Interviewer: What is the target, and where is the site?

Designer: It is TnpB, an IS66 family insertion sequence accessory protein from Treponema. The binder, a nanobody, faces its C-terminal helices and nearby loops. Every structure and binding verdict here is computed, not measured.

Interviewer: The target sequence is MKVNLEEARIYVRPGATDLRKGVSGLCSIIGNEMNLDALCGSAFLFCNKTHKLLKVIFWDKTGFWLAQKRLEKATWPWPMNEEAAREIKSEQLDMLLTGIDFWHAHQELHFKSAY

The starting nanobody is EVQLVESGGGVVQPGGSLRLSCAASGFTISTYDLYWYRQAAGIERELIASINVYGDIWYVKSVKGRFTISRDNSENTMYLQMNSLRAEDTGLYYCATLDRRGYSLYQPAHWGQGTLVTVSS

Here is the predicted structure of the unmutated complex.
């Protein structure tokens, strides 16, 4: 499969999403709740209430791809703030998919260099 | 009291090696995600390596293949083995922890004071 997300913009929907929805339901969330365009070629990521199921949806010029992964024992590190959508970089996607929480430890602390 | 203490920093020539330690007291690291950050002068703090409670490991591209993160739960200590050091690795190195249970109400990270690494020719 030759799907390349390295050049795509990547958005996460903070908080829990009901992932029993199919493509049309997720596209409705992208448009109505995230205020984004599902057809822009961006990738959109969602996580369920238990933080075990991740879904990715993206448009590739001809159709929507929907991918999902369920963790057996771990949970996805997921942002639980009030943002409608959060853009992340490819490096942050790599951290997320590895299971590394960068949302809380990095985002919540301000540190000025003292040296 | 909860405390993280970094040690092992120092001055080293390019190509050299250092091993940083992060000793925890007041809590058990076995249930925490563990992080190494570094901060060079004039640059904001960057995450360079992490190991989670399940043993999954991530490195930033600039250190992958040269640095190795590990944890020793019996010693309540995390390590960063730094090999093939370069001038760009100079900075203040911090360890940090995050409670994996996801304290969604607030930020549960613990931070150390940092240990200075200087790579100079």
């Amino acid at each position: 499969m030759k799907v390349n997300l390295e050049e795509a913009r990547i958005y996460v929907r903070p908080g829990a999403t009901d992932l029993r929805k199919g493509v049309s339901g997720l596209c409705s969330i992208i448009g109505n709740e995230m205020n984004l365009d599902a057809l822009c070629g961006s990738a959109f990521l969602f996580c369920n209430k238990t933080h075990k199921l991740l879904k990715v949806i993206f448009w590739d010029k001809t159709g929507f791809w929907l991918a999902q992964k369920r963790l057996e024992k771990a949970t996805w590190p997921w942002p639980m703030n009030e943002e409608a959508a959060r853009e992340i970089k490819s490096e942050q996607l790599d951290m997320l998919l590895t299971g590394i929480d960068f949302w809380h430890a990095h985002q919540e602390l301000h540190f000025k260099s003292a040296y | 009291e909860v405390q993280l203490v970094e040690s092992g920093g120092g001055v080293v020539q390019p190509g050299g090696s250092l091993r940083l330690s992060c000793a925890a007291s007041g809590f058990t690291i076995s249930t925490y995600d563990l992080y190494w950050y570094r901060q060079a002068a004039g640059i904001e703090r960057e995450l360079i390596a992490s190991i989670n409670v399940y043993g999954d490991i991530w490195y930033v591209k600039s250190v992958k293949g040269r640095f190795t993160i590990s944890r020793d739960n019996s010693e309540n200590t995390m390590y960063l083995q730094m090999n093939s050091l370069r001038a760009e690795d100079t900075g203040l190195y911090y360890c940090a922890t995050l409670d994996r249970r996801g304290y969604s109400l607030y930020q549960p990270a613990h931070w150390g004071q940092g240990t200075l690494v200087t790579v100079s020719s």

Numbering is sequential along each chain, with no antibody scheme. In the binder's CDR3, G102 has no steady contact and A109 grazes target A105. Does G102→D with A109→L weaken binding, as my colleague thinks?

Designer: No, predicted binding is stronger, and this becomes the working design. The pose shifts, L109 rests against target H104, and binder L105 gains target P79 and N81, though binder R100 loses its hydrogen bond to target G99. D102 finds no steady partner. Added nonpolar contact may help, but neither substitution is isolated.

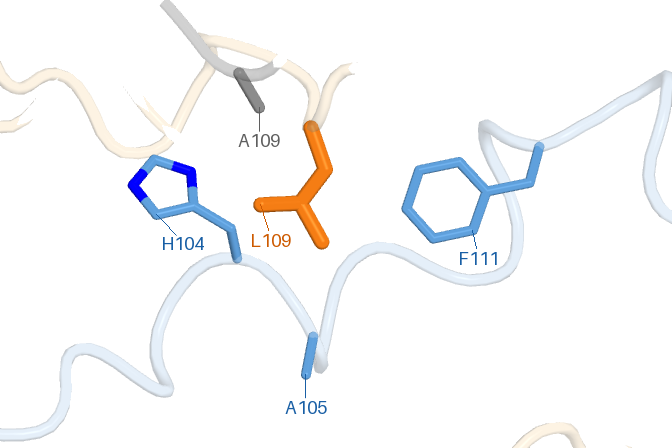
A109→L beside target H104, A105 and F111, with the old side chain gray, the new one orange and target residues blue. Only one of the repeated predictions is pictured each time, with dashes for its possible hydrogen bonds; the description keeps to bonds found in a majority of the models.

Interviewer: CDR2's W58 lies against target E91, M95 and I100 and hydrogen-bonds to D94. With W58→Y, is the complex more or less stable?

Designer: Far less stable, the prediction says, with no reliable pose. Tyrosine probably cannot reproduce the broad indole ring and the placement of its hydrogen-bond donor.

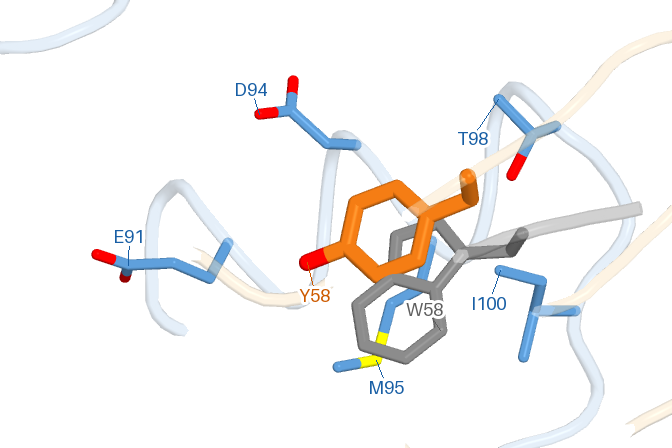
W58→Y among target E91, D94, M95 and I100.

Interviewer: Binder N52 hydrogen-bonds to target G99's backbone, and Y103 grazes target M80 and H104. Binder L105 meets target P79, N81 and W103, and its backbone bonds to target Q107. Would N52→S, Y103→N and L105→W compromise the hold?

Designer: Yes, severely in the model, and no convincing pose emerges. Serine may be too short or tryptophan too bulky, but their effects cannot be separated.

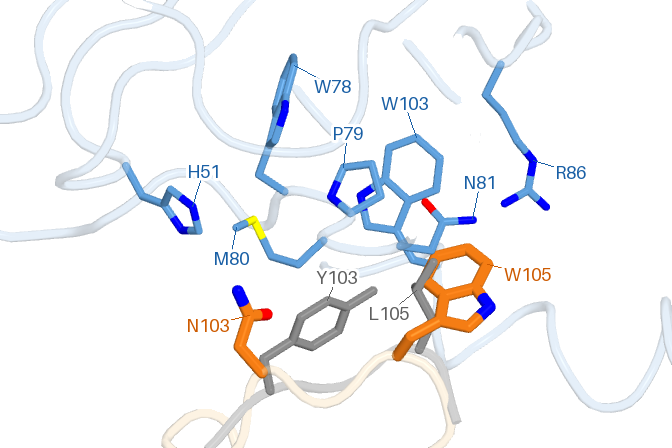
L105→W and Y103→N near target P79, M80, N81 and W103.

Interviewer: What follows from I57→L, Y103→E and S104→K? The old residues only brush the target: I57 at T98, Y103 at M80 and H104, and S104 at H104.

Designer: Predicted binding weakens. L57 still brushes target T98, but neither new charge finds a steady partner. The pose shifts, parting binder L105 from target P79 and binder L109 from target H104, which may explain the decline.

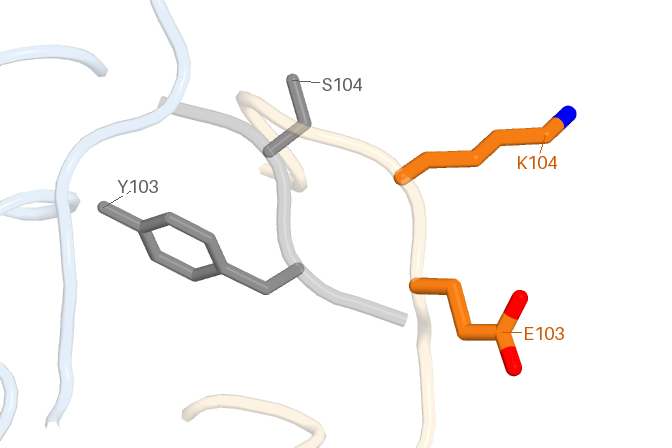
Y103→E and S104→K, with the old binder overlaid on the new pose and no target residue near enough to draw.

Interviewer: Binder R100 hydrogen-bonds to target T75's backbone, while Y103 and S104 make those light contacts. True or false: R100→Q, Y103→M and S104→T together outperform the working design.

Designer: False, the mutant is expected to fall far short. It has no dependable pose, so blaming arginine's lost reach is only a guess.

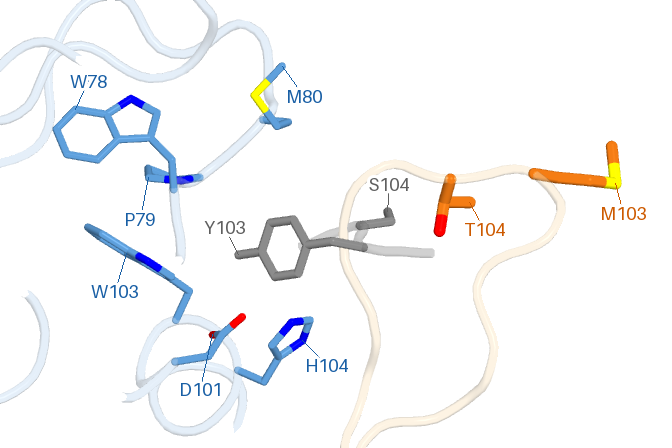
Y103→M and S104→T overlaid on the earlier pose, near target M80, W103 and H104.

Interviewer: CDR2's S50 sits against target I100. My colleague expects poorer binding from S50→A. Do you?

Designer: No, modelled binding improves, and A50 joins the working design. It keeps that contact, and binder R100 regains its bond to target G99. A methyl group probably suits the nonpolar isoleucine better than a hydroxyl does.

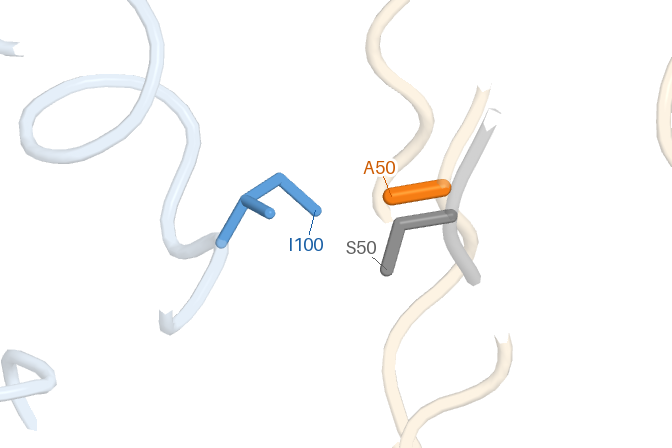
S50→A beside target I100.

Interviewer: CDR1's Y32 has no steady contact, W58 holds its patch around target D94, and L105 meets target N81 and W103. Do Y32→R, W58→F and L105→I raise or lower stability?

Designer: They lower predicted stability. R32 has no steady partner, F58 keeps the packing without the hydrogen bond, and I105 only skims target N81 and H104. Binder R100 loses both bonds to the target backbone, and binder D33 nears the like-charged target D101. These costs probably outweigh binder Y106's new contact with target E108.

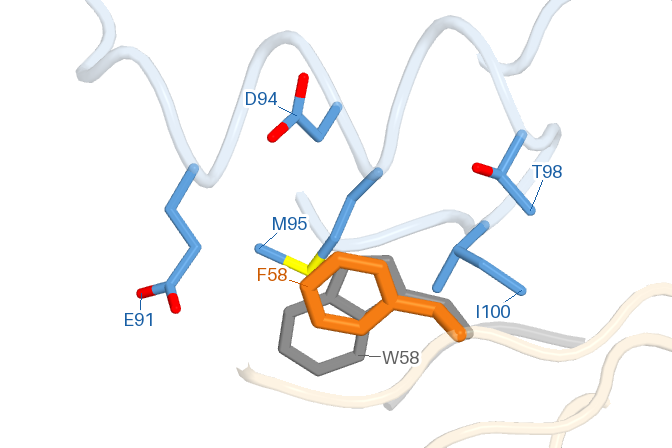
W58→F among target E91, D94, M95 and I100.

Interviewer: Would L105→P alone, replacing the leucine against target N81 and W103, loosen the hold?

Designer: Unlikely; the computed hold is about the same. Proline meets target M80 and N81, apparently an even trade. The working design keeps leucine.

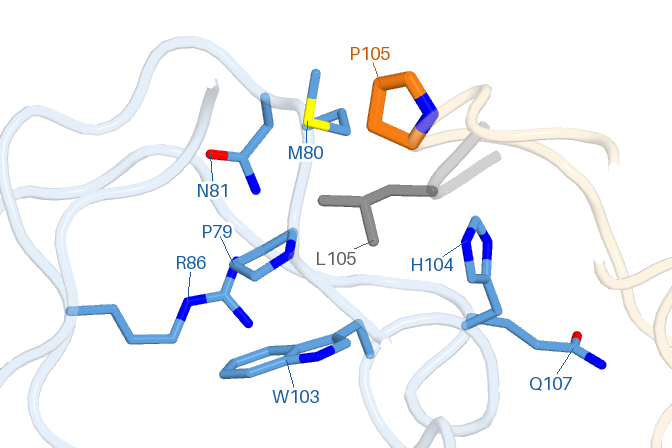
L105→P near target M80, N81 and W103.

Interviewer: Binder Q107 lightly touches target H104 and the target's own Q107. What does Q107→V do?

Designer: Predicted binding is essentially unchanged, so glutamine stays. Valine only grazes target H104, suggesting neither side chain contributes much.

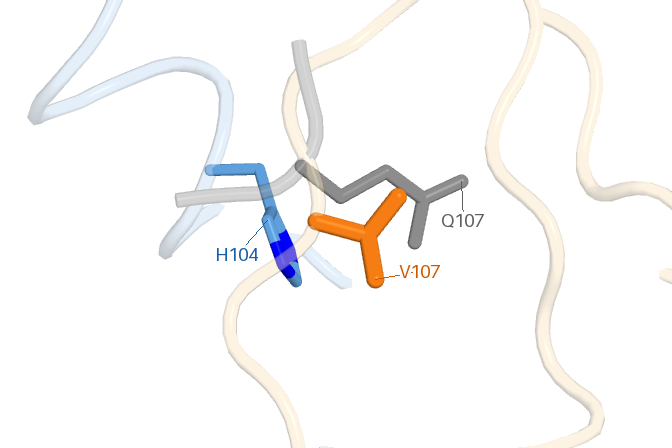
Q107→V beside target H104.

Interviewer: CDR2's D56 rests on target T98, and W58 covers target E91, D94, M95 and I100. True or false: D56→Y with W58→T beats the working design.

Designer: False, it is predicted to do far worse, with no trustworthy pose. Threonine probably leaves tryptophan's patch uncovered, though Y56 may also hurt.

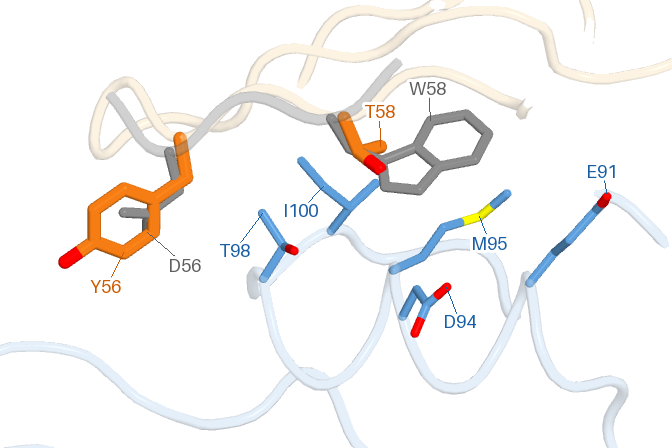
W58→T and D56→Y near target D94, M95, T98 and I100.

Interviewer: Binder L98 meets target D101 and H104, R100 bonds to target T75 and G99, and L105 meets target N81 and W103. My colleague suspects L98→T, R100→H and L105→S weaken binding. Is that so?

Designer: Yes, the prediction agrees. T98 retains only target H104, S105 merely brushes it, and H100 has no steady contact. The shorter side chains seem to lack the reach.

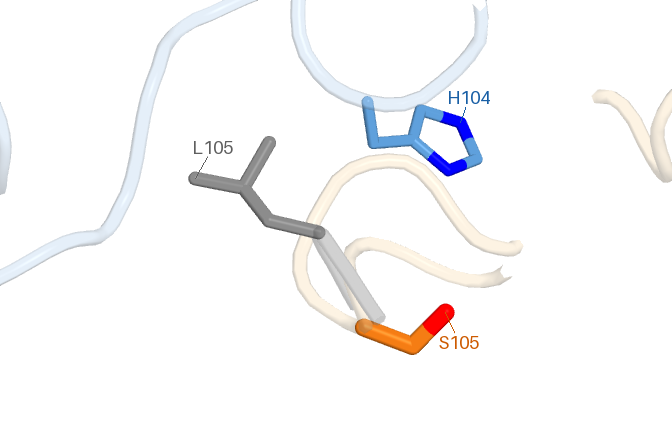
L105→S near target H104, with the old binder overlaid on the new pose.

Interviewer: If D56→V alone replaces the aspartate against target T98, is the complex more or less stable?

Designer: Much less stable in the model. Valine still rests on that threonine, so the contacts do not explain the drop.

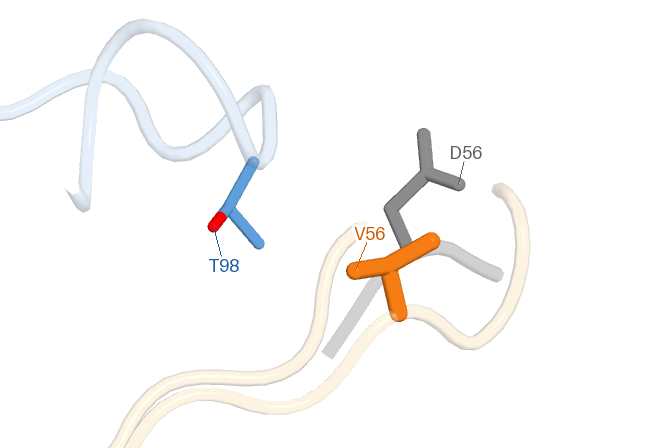
D56→V beside target T98.

Interviewer: CDR1's Y35 hydrogen-bonds to target D101's backbone, L105 meets target N81 and W103, and binder Q107 grazes target H104 and Q107. Would Y35→F, L105→P and Q107→S compromise the hold?

Designer: Unlikely; the predicted hold tightens greatly, and all three enter the working design. F35 lies against target A105, and S107 keeps the light contacts. P105 meets target M80 and N81 while its backbone bonds to target W103 and H104. Binder Y106 gains target W103 and a hydrogen bond to target E82, although binder R100 loses target G99. CDR3 may be better seated, but proline alone only ties, so the gain seems to need at least one of its companions.

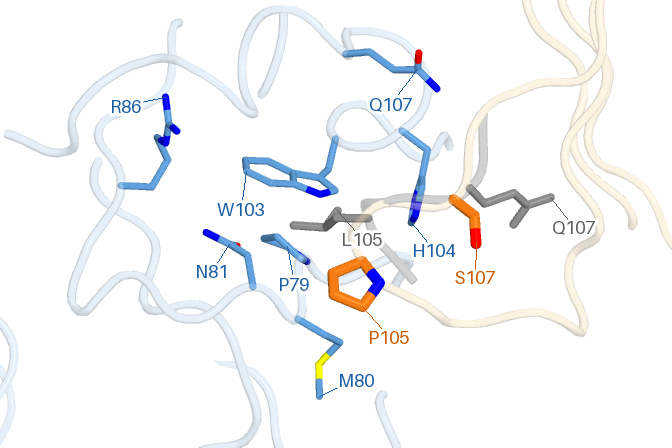
L105→P and Q107→S near target M80, N81, W103 and H104.

Interviewer: Binder W58 now covers target E91, D94 and M95, still bonding to D94. What consequence does W58→Y have here?

Designer: Computed binding becomes far weaker. Tyrosine keeps only target M95. Binder P105 also loses its bond to target W103, and binder Y106 loses target E82, suggesting tryptophan steadies the wider interface.

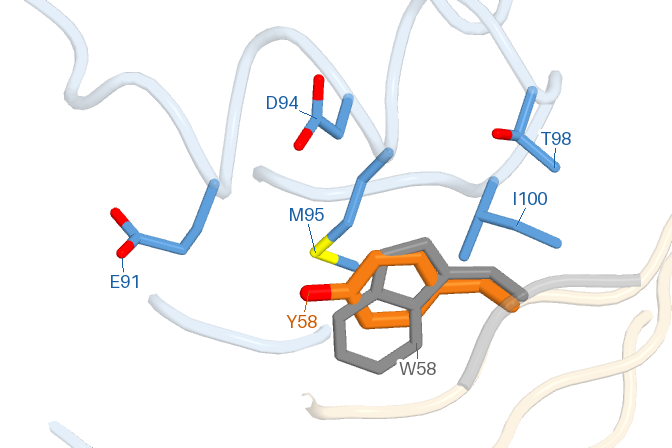
W58→Y beside target E91, D94 and M95.

Interviewer: Binder A50 and N52 touch target I100, N52 bonds to target G99, and Y54 rests on target A74. True or false: A50→W, N52→L and Y54→M improve on the working design.

Designer: False, predicted binding is far poorer, without a credible pose. Tryptophan may crowd target I100, and leucine's side chain cannot hydrogen-bond, but no single cause is isolated.

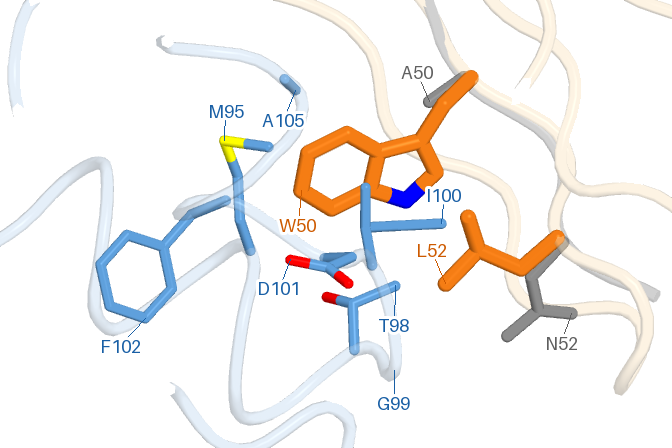
A50→W and N52→L overlaid on the earlier pose, near target G99, I100 and D101.

Interviewer: Binder W58 bonds to target D94, and L98 meets target D101 and H104. Does W58→F with L98→V bind more poorly, as my colleague believes?

Designer: Yes, according to the model. F58 touches target E91, M95 and I100 but lacks the hydrogen bond, V98 keeps only target H104, and binder Y106 loses target E82 and W103. Either smaller side chain could be responsible.

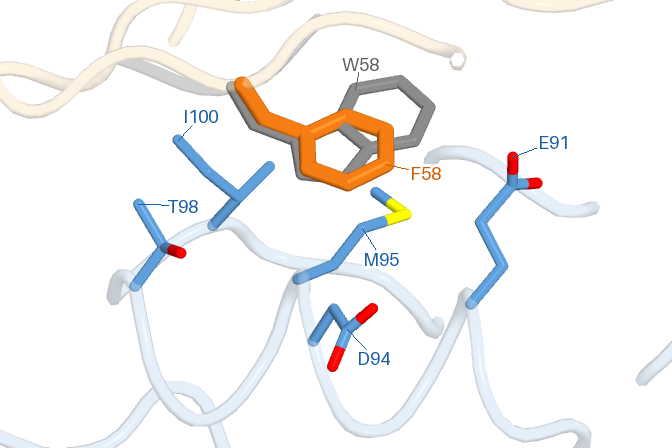
W58→F near target E91, D94, M95 and I100.

Interviewer: Which design ranks highest overall?

Designer: The one carrying Y35→F, S50→A, G102→D, L105→P, Q107→S and A109→L, predicted to bind far better than the start, with a confidently modelled interface. Its sequence is EVQLVESGGGVVQPGGSLRLSCAASGFTISTYDLFWYRQAAGIERELIAAINVYGDIWYVKSVKGRFTISRDNSENTMYLQMNSLRAEDTGLYYCATLDRRDYSPYSPLHWGQGTLVTVSS

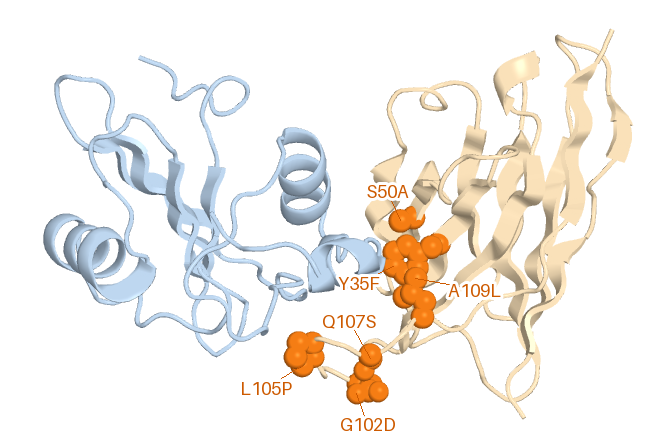
The final complex, with the target pale blue, the binder pale orange and side chains that differ from the start as orange spheres.

Interviewer: What does this target want from a binder?

Designer: In CDR2, where single substitutions give the clearest evidence, the predictions favor tryptophan at 58 to cover the target helix and bond to its D94, aspartate over valine at 56, and a small nonpolar alanine at 50 against target I100. Less directly, they favor binder N52 and R100 bonding to the target backbone, leucines at 98 and 109 against target H104, and F35, P105 and S107 as a set, with binder Y106 reaching target E82. They disfavor smaller residues at 58, even aromatic ones, and combinations that add bulk at 50, shorten 98 or 100, or put charges at 103 and 104.